Designing a minibinder against ribosomal RNA small subunit methyltransferase G

The target is ribosomal RNA small subunit methyltransferase G, a bacterial enzyme that methylates 16S rRNA.

Target sequence: MNKIFEQFVGLFEAENHKLNLCKFEGRKEFFARHIMDSLECAQFFSNAKKVLDLGTGGGLPGLVLAIQRPDIQFTLVDSINKKCTSVQEMVKTLALKNVIVKCARAEDLAHDPIYREKFDMVIARAVAPLPTLLELGSGFVRRGGVFIAYKGPKYAEELPTAKNAMAITNFDLEKIHHYRLSGLDIPFTLLLFTKNRPLNSNYPRQNGLPSKKPL

Starting binder, 72 residues: SMRSELQAIERELLREFGVSPDDADILSVFFRDLQESALKKFERGASPEEIRAEFRRRGEELIRRFKRAMGL

The predicted pose of the binder on its target:
Amino acid sequence: MNKIFEQFVGLFEAENHKLNLCKFEGRKEFFARHIMDSLECAQFFSNAKKVLDLGTGGGLPGLVLAIQRPDIQFTLVDSINKKCTSVQEMVKTLALKNVIVKCARAEDLAHDPIYREKFDMVIARAVAPLPTLLELGSGFVRRGGVFIAYKGPKYAEELPTAKNAMAITNFDLEKIHHYRLSGLDIPFTLLLFTKNRPLNSNYPRQNGLPSKKPL
Amino acid sequence: SMRSELQAIERELLREFGVSPDDADILSVFFRDLQESALKKFERGASPEEIRAEFRRRGEELIRRFKRAMGL
């Protein structure tokens, strides 16, 4: 057993009591449903050195991936201060050297030259419409980089709604990766998008527009 | 019963791969889900031979993925 993953599960359980980050059925179930799910995208990291977790929440998938890949620099972004403080404390307790936590709105951070289009890969496991995720993620993914969206069984219904967003954000759908989580027969999906050109400086739109009026 | 046969296959796989008791406890959640999936197929009339073969194949895959994730 990886001792760091055991420590992470215990820390997450304690934080979840305070913040209600997810439905927690037990440590074994959390491992099967969340740790293993978080790791599904790891096969696609290739030579990535800088990865951003968009909407990290309680640190999923970002902390799990950072534990597995100490050679990669992870930036975990969420706008909710209590969640970011919780994740930062877990990073400290786990002594992770490869994690930066940013408490900021994604549309604001994506206009900061330190973060804008600087990442080899951006990952989103957060619940949001695909056009919203593409707009927000595009501000962080470098040209030639990859955006990965975790989606459930209804991803095919979302794809047509994202055609305009893909055109504006310069994303091409590269791969639809199907998987089953643990022993479940429920289909899950990773959508992998490749960024082919730099993003227009007007994007992502600010003042909450990516969520309020998805592209 | 089909359930007891699947449980026997699970025990064989855990032994074959040298899975520790602590790891087996975690993997029990994975195998519980896989077992229920296989039993539903059995109830729908799938071949017992095909069910056992698929359960073994997917069970091996679950153990191998678990070991890779844990650095074992």

The site combines a helical surface, including target Phe5, Lys28, Phe31, Met36 and Glu40, with the loop from Arg180 to Asp185. The binder faces it with helices 2 and 3. All structures and binding changes here are a computational model's predictions, not observations.

Substitutions are always in the binder. Each design is built on and compared with the reference, the best design so far, which is initially the starting binder.

In helix 2, binder Asp25 forms a salt bridge with target Lys28, and Ile26 rests against target Met1 and Phe31. What would you expect D25Q+I26K to do to binding?

Result: Probably weaken it greatly. The model finds no reliable placement for this binder. Removing a charge pair and putting lysine against a hydrophobic patch could each be responsible.

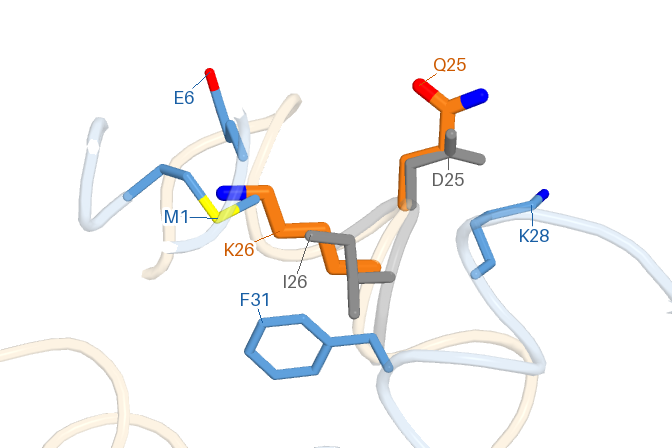
D25Q+I26K overlaid on the reference pose near target Met1, Lys28 and Phe31, with old side chains gray, new ones orange and target residues blue. Only one of the repeated predictions is pictured each time, with dashes for its possible hydrogen bonds; the text goes by what most predictions agree on, which may be fewer bonds.

In helix 3, binder Ala69 touches target Met36, and Met70 lies against target Phe5 and Phe31. Does A69L+M70L cost us anything in binding?

Result: No, it gains predicted binding and becomes the reference. Leu69 adds target Leu39 and a backbone hydrogen bond to target Gln68, while Leu70 adds target Met36. Fuller hydrophobic coverage seems to outweigh a lost salt bridge between binder Arg58 and target Asp185.

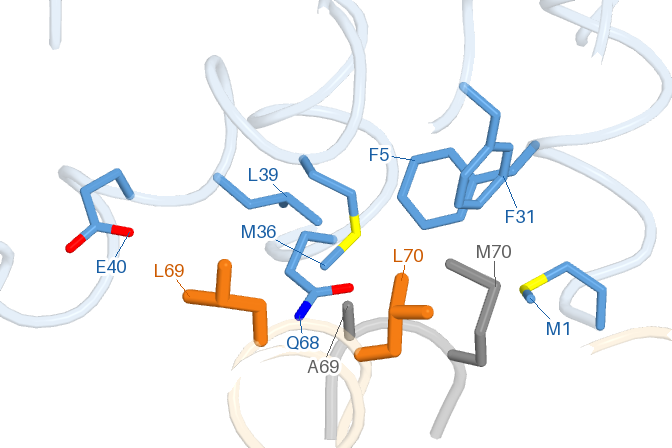
A69L+M70L beside target Phe5, Phe31, Met36, Leu39 and Gln68.

Binder Arg65 pairs with target Glu40, and Leu70 meets target Phe5, Phe31 and Met36. How would binding shift with R65Y+L70D?

Result: It would likely weaken sharply, with no dependable pose. Tyrosine cannot make the salt bridge, and burying aspartate among nonpolar side chains is probably costly.

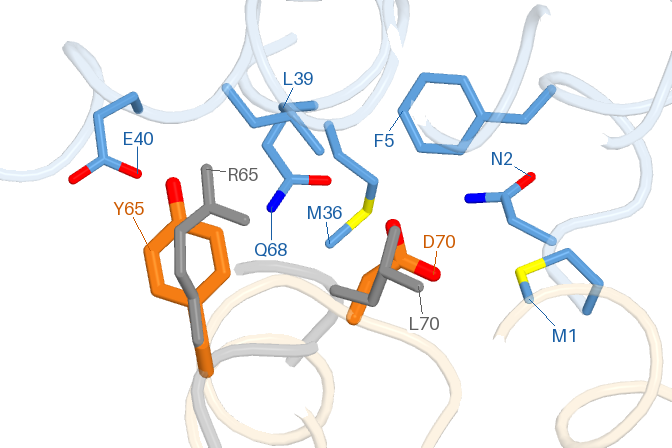
R65Y+L70D overlaid on the reference pose near target Phe5, Met36 and Glu40.

Binder Asp25 pairs with target Lys28, while Phe30 in helix 2 covers target Ala32, Met36 and Ser182. Does D25S+F30R make this a weaker binder?

Result: Yes, much weaker in prediction, and its placement is uncertain. Serine gives up the negative charge, and arginine probably suits the largely nonpolar surface poorly.

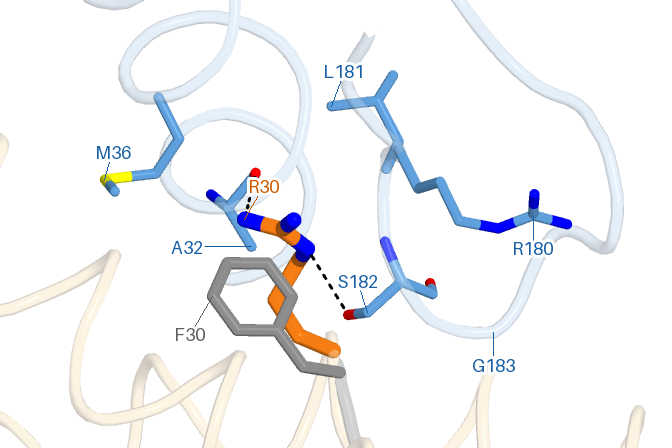
F30R near target Ala32, Met36 and Ser182.

Binder Arg32 in helix 2 sits near the like-charged target Arg33, and Arg68 in helix 3 grazes target Gln43. Is binding gained or reduced with R32N+R68A?

Result: Reduced, the model predicts. Neither new residue holds a contact, and binder Leu62 leaves target Gly183. Relieving repulsion might have helped, but Arg32 can also pair with target Glu29, as it does in the starting binder, and asparagine cannot form that salt bridge.

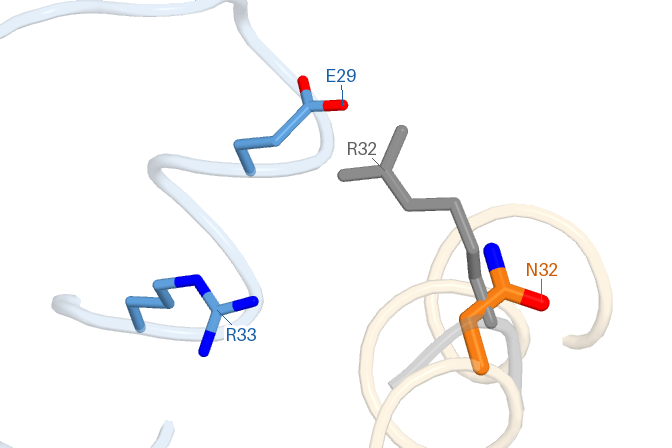
R32N near target Glu29 and Arg33.

Binder Ile26 touches target Met1, Phe31 and Ala32, and Leu70 touches target Phe5, Phe31 and Met36. Which direction does binding move with I26L+L70I?

Result: Steeply downward in the prediction. Leu26 trades target Ala32 for Lys28, and Ile70 leaves Met36 for Met1 and a backbone hydrogen bond with Asn2. Binder Val29 also loses target Glu29 and Ala32. Both substitutions only change branching, which suggests that shape matters on this patch.

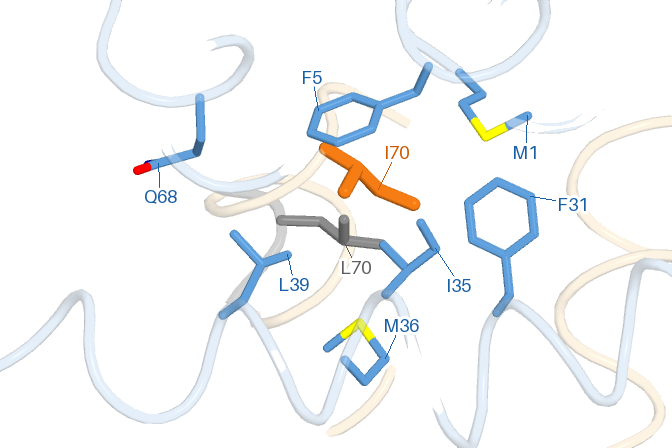
L70I among target Met1, Phe5, Phe31 and Met36.

In helix 3, binder Leu62 contacts target Gly183, and Phe66 lies on target Met36. What effect would you expect from L62A+F66Y?

Result: Probably stronger binding, so this becomes the reference. Ala62 has no lasting contact, and Tyr66 stays on Met36. Binder Arg58 regains target Asp185, and Arg65 hydrogen-bonds to the target Met36 backbone. The pair may let the helix seat better, though neither substitution can be credited alone.

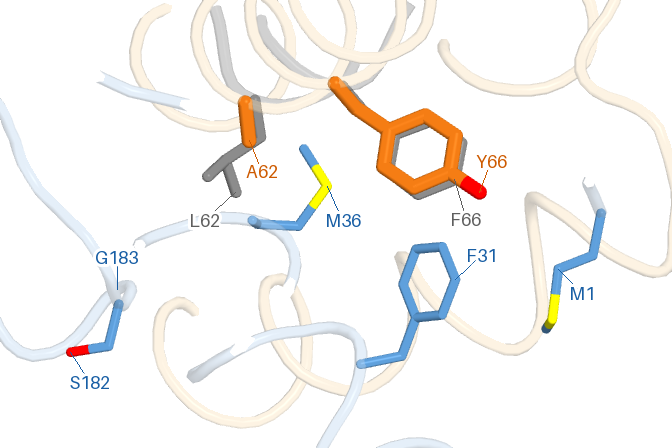
L62A+F66Y near target Met36, Ser182 and Gly183.

Binder Arg32 now pairs with target Glu29 beside Arg33, and Glu61 in helix 3 brushes target Arg180. Does R32K+E61D cost any binding?

Result: Yes, predicted binding is lost. Neither shorter side chain keeps a contact, and binder Val29 loses target Glu29. The charges are preserved, so reach or arginine's broad hydrogen-bonding group may matter.

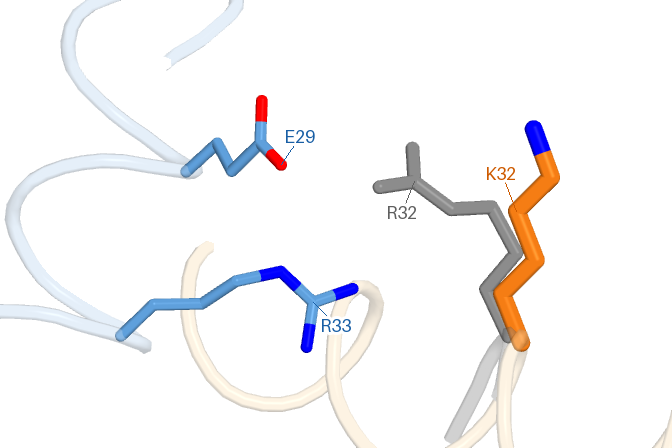
R32K near target Glu29 and Arg33.

Binder Glu36 in helix 2 has no regular target partner, and Arg68 only skims target Gln43. How would binding shift with E36S+R68N?

Result: It would likely weaken. Neither replacement engages the target. Binder Ser37 gains a hydrogen bond to target Asp185 while Arg65 loses its bond to the target Met36 backbone, an exchange that does not clearly explain the decline.

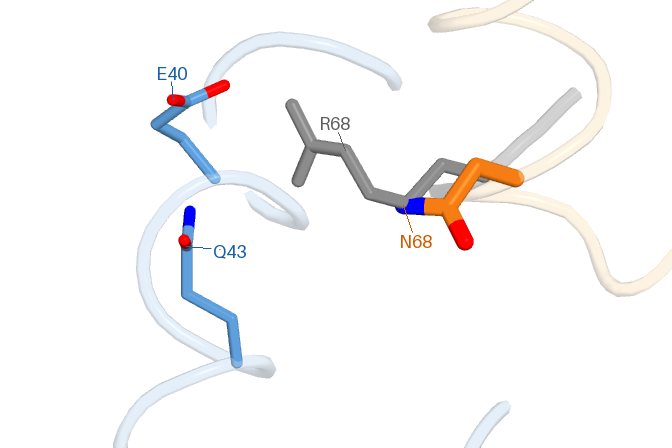
R68N near target Glu40 and Gln43.

Binder Leu69 contacts target Met36, Leu39, Glu40 and Gln68, whereas Glu36 has no steady partner. Does E36S+L69Y make this a weaker binder?

Result: Yes, far weaker by prediction. Ser36 remains unengaged, and Tyr69 touches only target Leu39 and Ala42. Binder Ile26 loses target Lys28 and Ala32. Since E36S accompanied a smaller decline in the previous design, the bulky ring is the likelier cause of the extra loss.

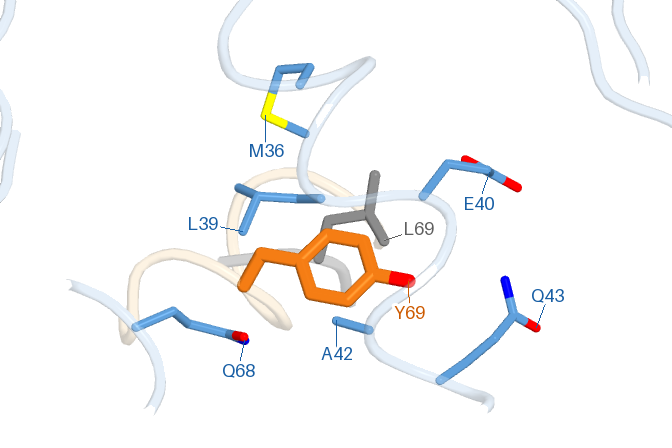
L69Y near target Met36, Leu39, Ala42 and Gln68.

Binder Asp23 in helix 2 makes glancing contact with target Met1, as Arg68 does with target Gln43. Is binding gained or reduced with D23M+R68Y?

Result: Greatly reduced, according to the model. Met23 finds no partner, and Tyr68 still just brushes Gln43. Binder Ile26 and Phe30 both leave target Ala32, while Phe30 and Asp33 gain contacts with the target loop. Helix 2 may have shifted unfavorably, though the cause is unclear.

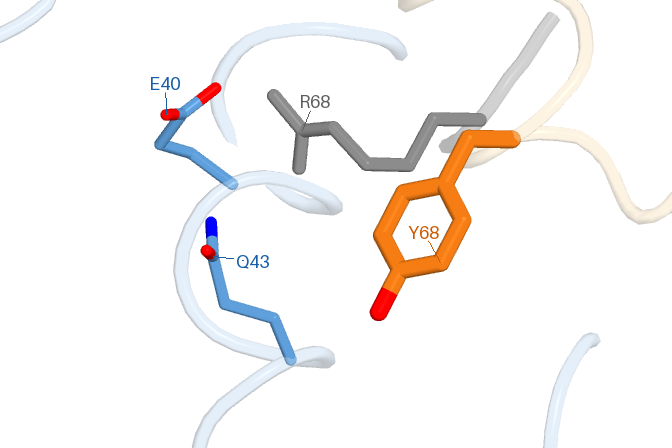
R68Y near target Glu40 and Gln43.

Binder Asp23 skims target Met1, and Asp25 forms its salt bridge with target Lys28. Which direction does binding move with D23F+D25Y?

Result: A long way downward, as modelled. Phe23 holds no contact, and Tyr25 leans on Lys28 without pairing its charge. Binder Ile26 and Phe30 again lose target Ala32. Aromatic packing appears a poor replacement for the acidic groups here.

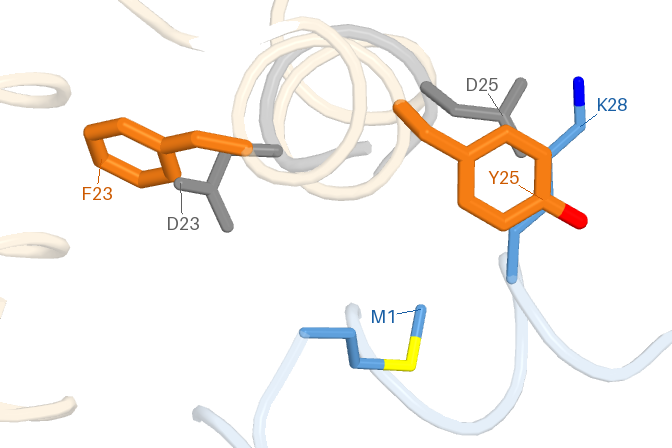
D23F+D25Y near target Met1 and Lys28.

Binder Asp25 pairs with target Lys28, and Arg58 in helix 3 pairs with target Asp185, close to Arg180. What would you expect D25H+R58L to do?

Result: Probably weaken binding severely, and no convincing pose emerges. Two widely separated salt bridges are removed at once, which may leave too little to orient the binder.

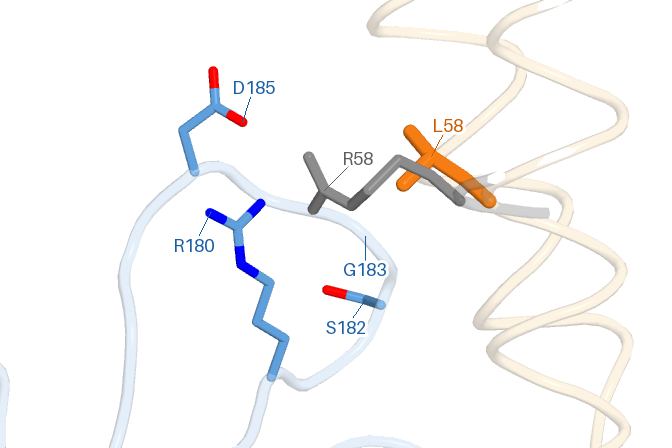
R58L near target Arg180 and Asp185.

Binder Arg65 bonds to target Glu40 and the Met36 backbone, while Arg68 grazes target Gln43. Does R65D+R68K cost us anything?

Result: Yes, a great deal of predicted binding. Asp65 hardly reaches Met36, and Lys68 stays marginal at Gln43. Aspartate cannot donate arginine's hydrogen bonds and is probably repelled by Glu40.

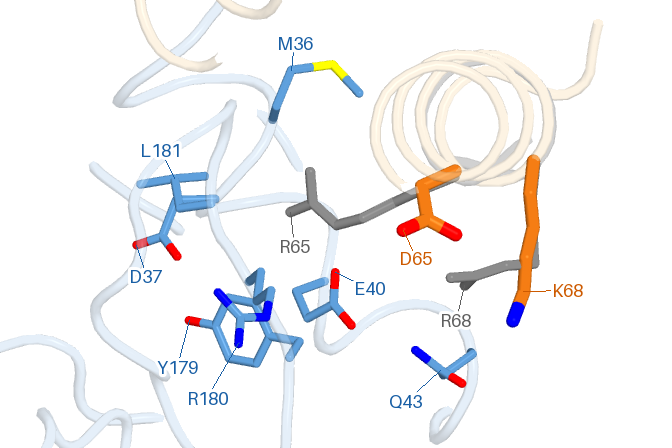
R65D+R68K near target Met36, Asp37, Glu40 and Gln43.

Binder Arg58 lies between target Arg180 and its partner Asp185, and Tyr66 covers target Met36. How would binding shift with R58E+Y66V?

Result: It would likely fall a long way. Glu58 makes no stable contact despite the nearby Arg180, Val66 scarcely meets Met36, and binder Ile26 loses target Lys28 and Ala32. Charge reversal beside Asp185 and loss of the ring are both plausible causes.

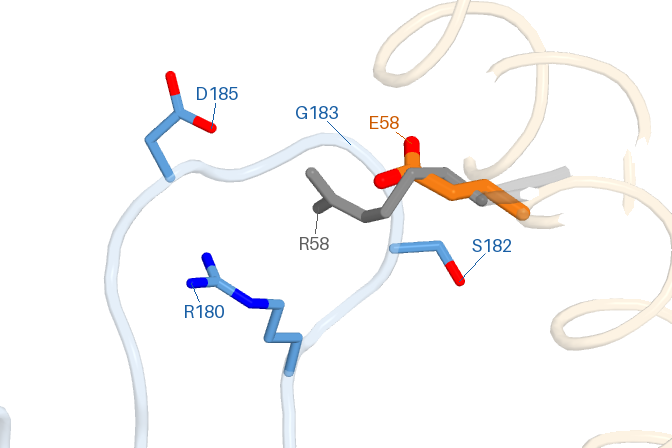
R58E near target Arg180 and Asp185.

In helix 2, binder Leu34 touches target Gly183, while Phe42 has no consistent target contact. Does L34I+F42L make this a weaker binder?

Result: No, a much stronger one in prediction, and it becomes the reference. Ile34 stays on Gly183, and Leu42 remains unengaged. Binder Asp33 gains hydrogen bonds to target Ser182 and the Gly183 backbone, and Ser37 gains one to target Asp185, although Arg65 releases the target Met36 backbone. The pair may settle helix 2 more snugly against the loop.

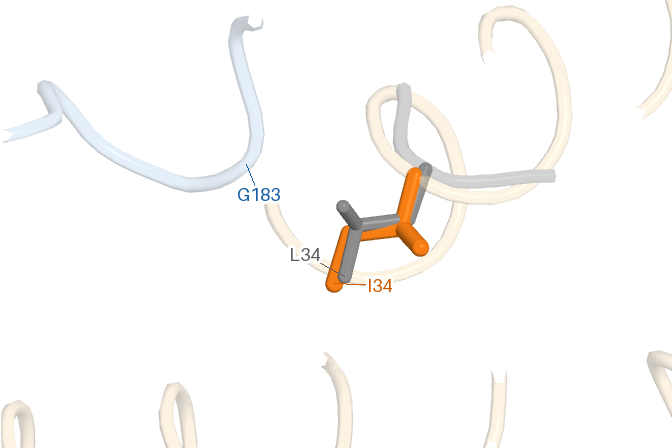
L34I beside target Gly183.

Binder Ser37 in helix 2 hydrogen-bonds to target Asp185, and Tyr66 rests on target Met36. Is binding gained or reduced with S37A+Y66F?

Result: Reduced, by prediction. Phe66 keeps Met36, but Ala37 loses Asp185, and binder Arg65 loses a hydrogen bond to the target Ser182 backbone. Either missing hydroxyl could matter, with serine's the more directly implicated.

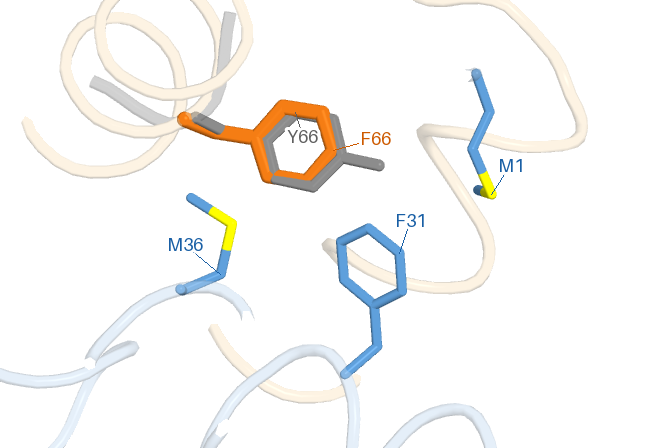
Y66F near target Met1, Phe31 and Met36.

The best design overall carries L34I+F42L+L62A+F66Y+A69L+M70L. It has a confidently modelled interface and is predicted to bind far better than the starting binder.

Final sequence: SMRSELQAIERELLREFGVSPDDADILSVFFRDIQESALKKLERGASPEEIRAEFRRRGEEAIRRYKRLLGL

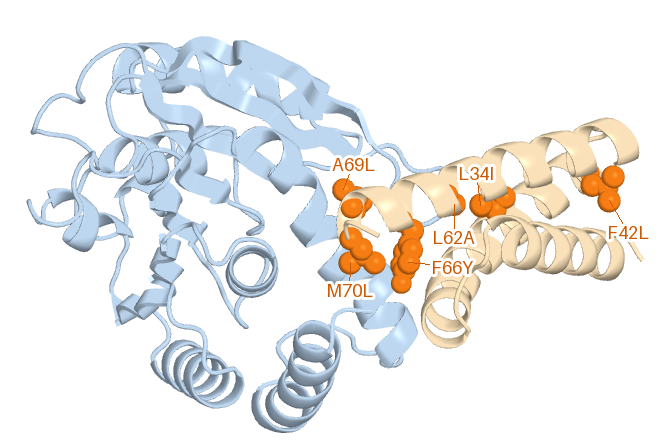
The final complex, with the target pale blue, the binder pale orange and side chains that differ from the start as orange spheres.

What does this target want from a binder? The predictions favor well-fitted hydrophobic side chains over target Phe5, Phe31, Ala32, Met36 and Leu39: binder Ile26, Val29, Phe30, Leu69 and Leu70, with an aromatic ring at 66. Around them, they favor binder Asp25 facing target Lys28, Arg32 facing Glu29, and Asp33 facing Arg33. The target loop is best served by hydrogen bonds from binder Asp33, Ser37, Arg58 and Arg65, with Ile34 against target Gly183, in a binder that also has the smaller Leu42 and Ala62.

The predictions disfavor charges on the hydrophobic patch, altered branching at binder positions 26 and 70 together, tyrosine at 69, losing the acid at 25, and replacing the arginines at 32, 58 or 65. Designs that change the peripheral Asp23 or Arg68 also do worse, so a sparse contact does not mean a position is free to vary. Because the substitutions come in pairs, these preferences are inferences at any single position.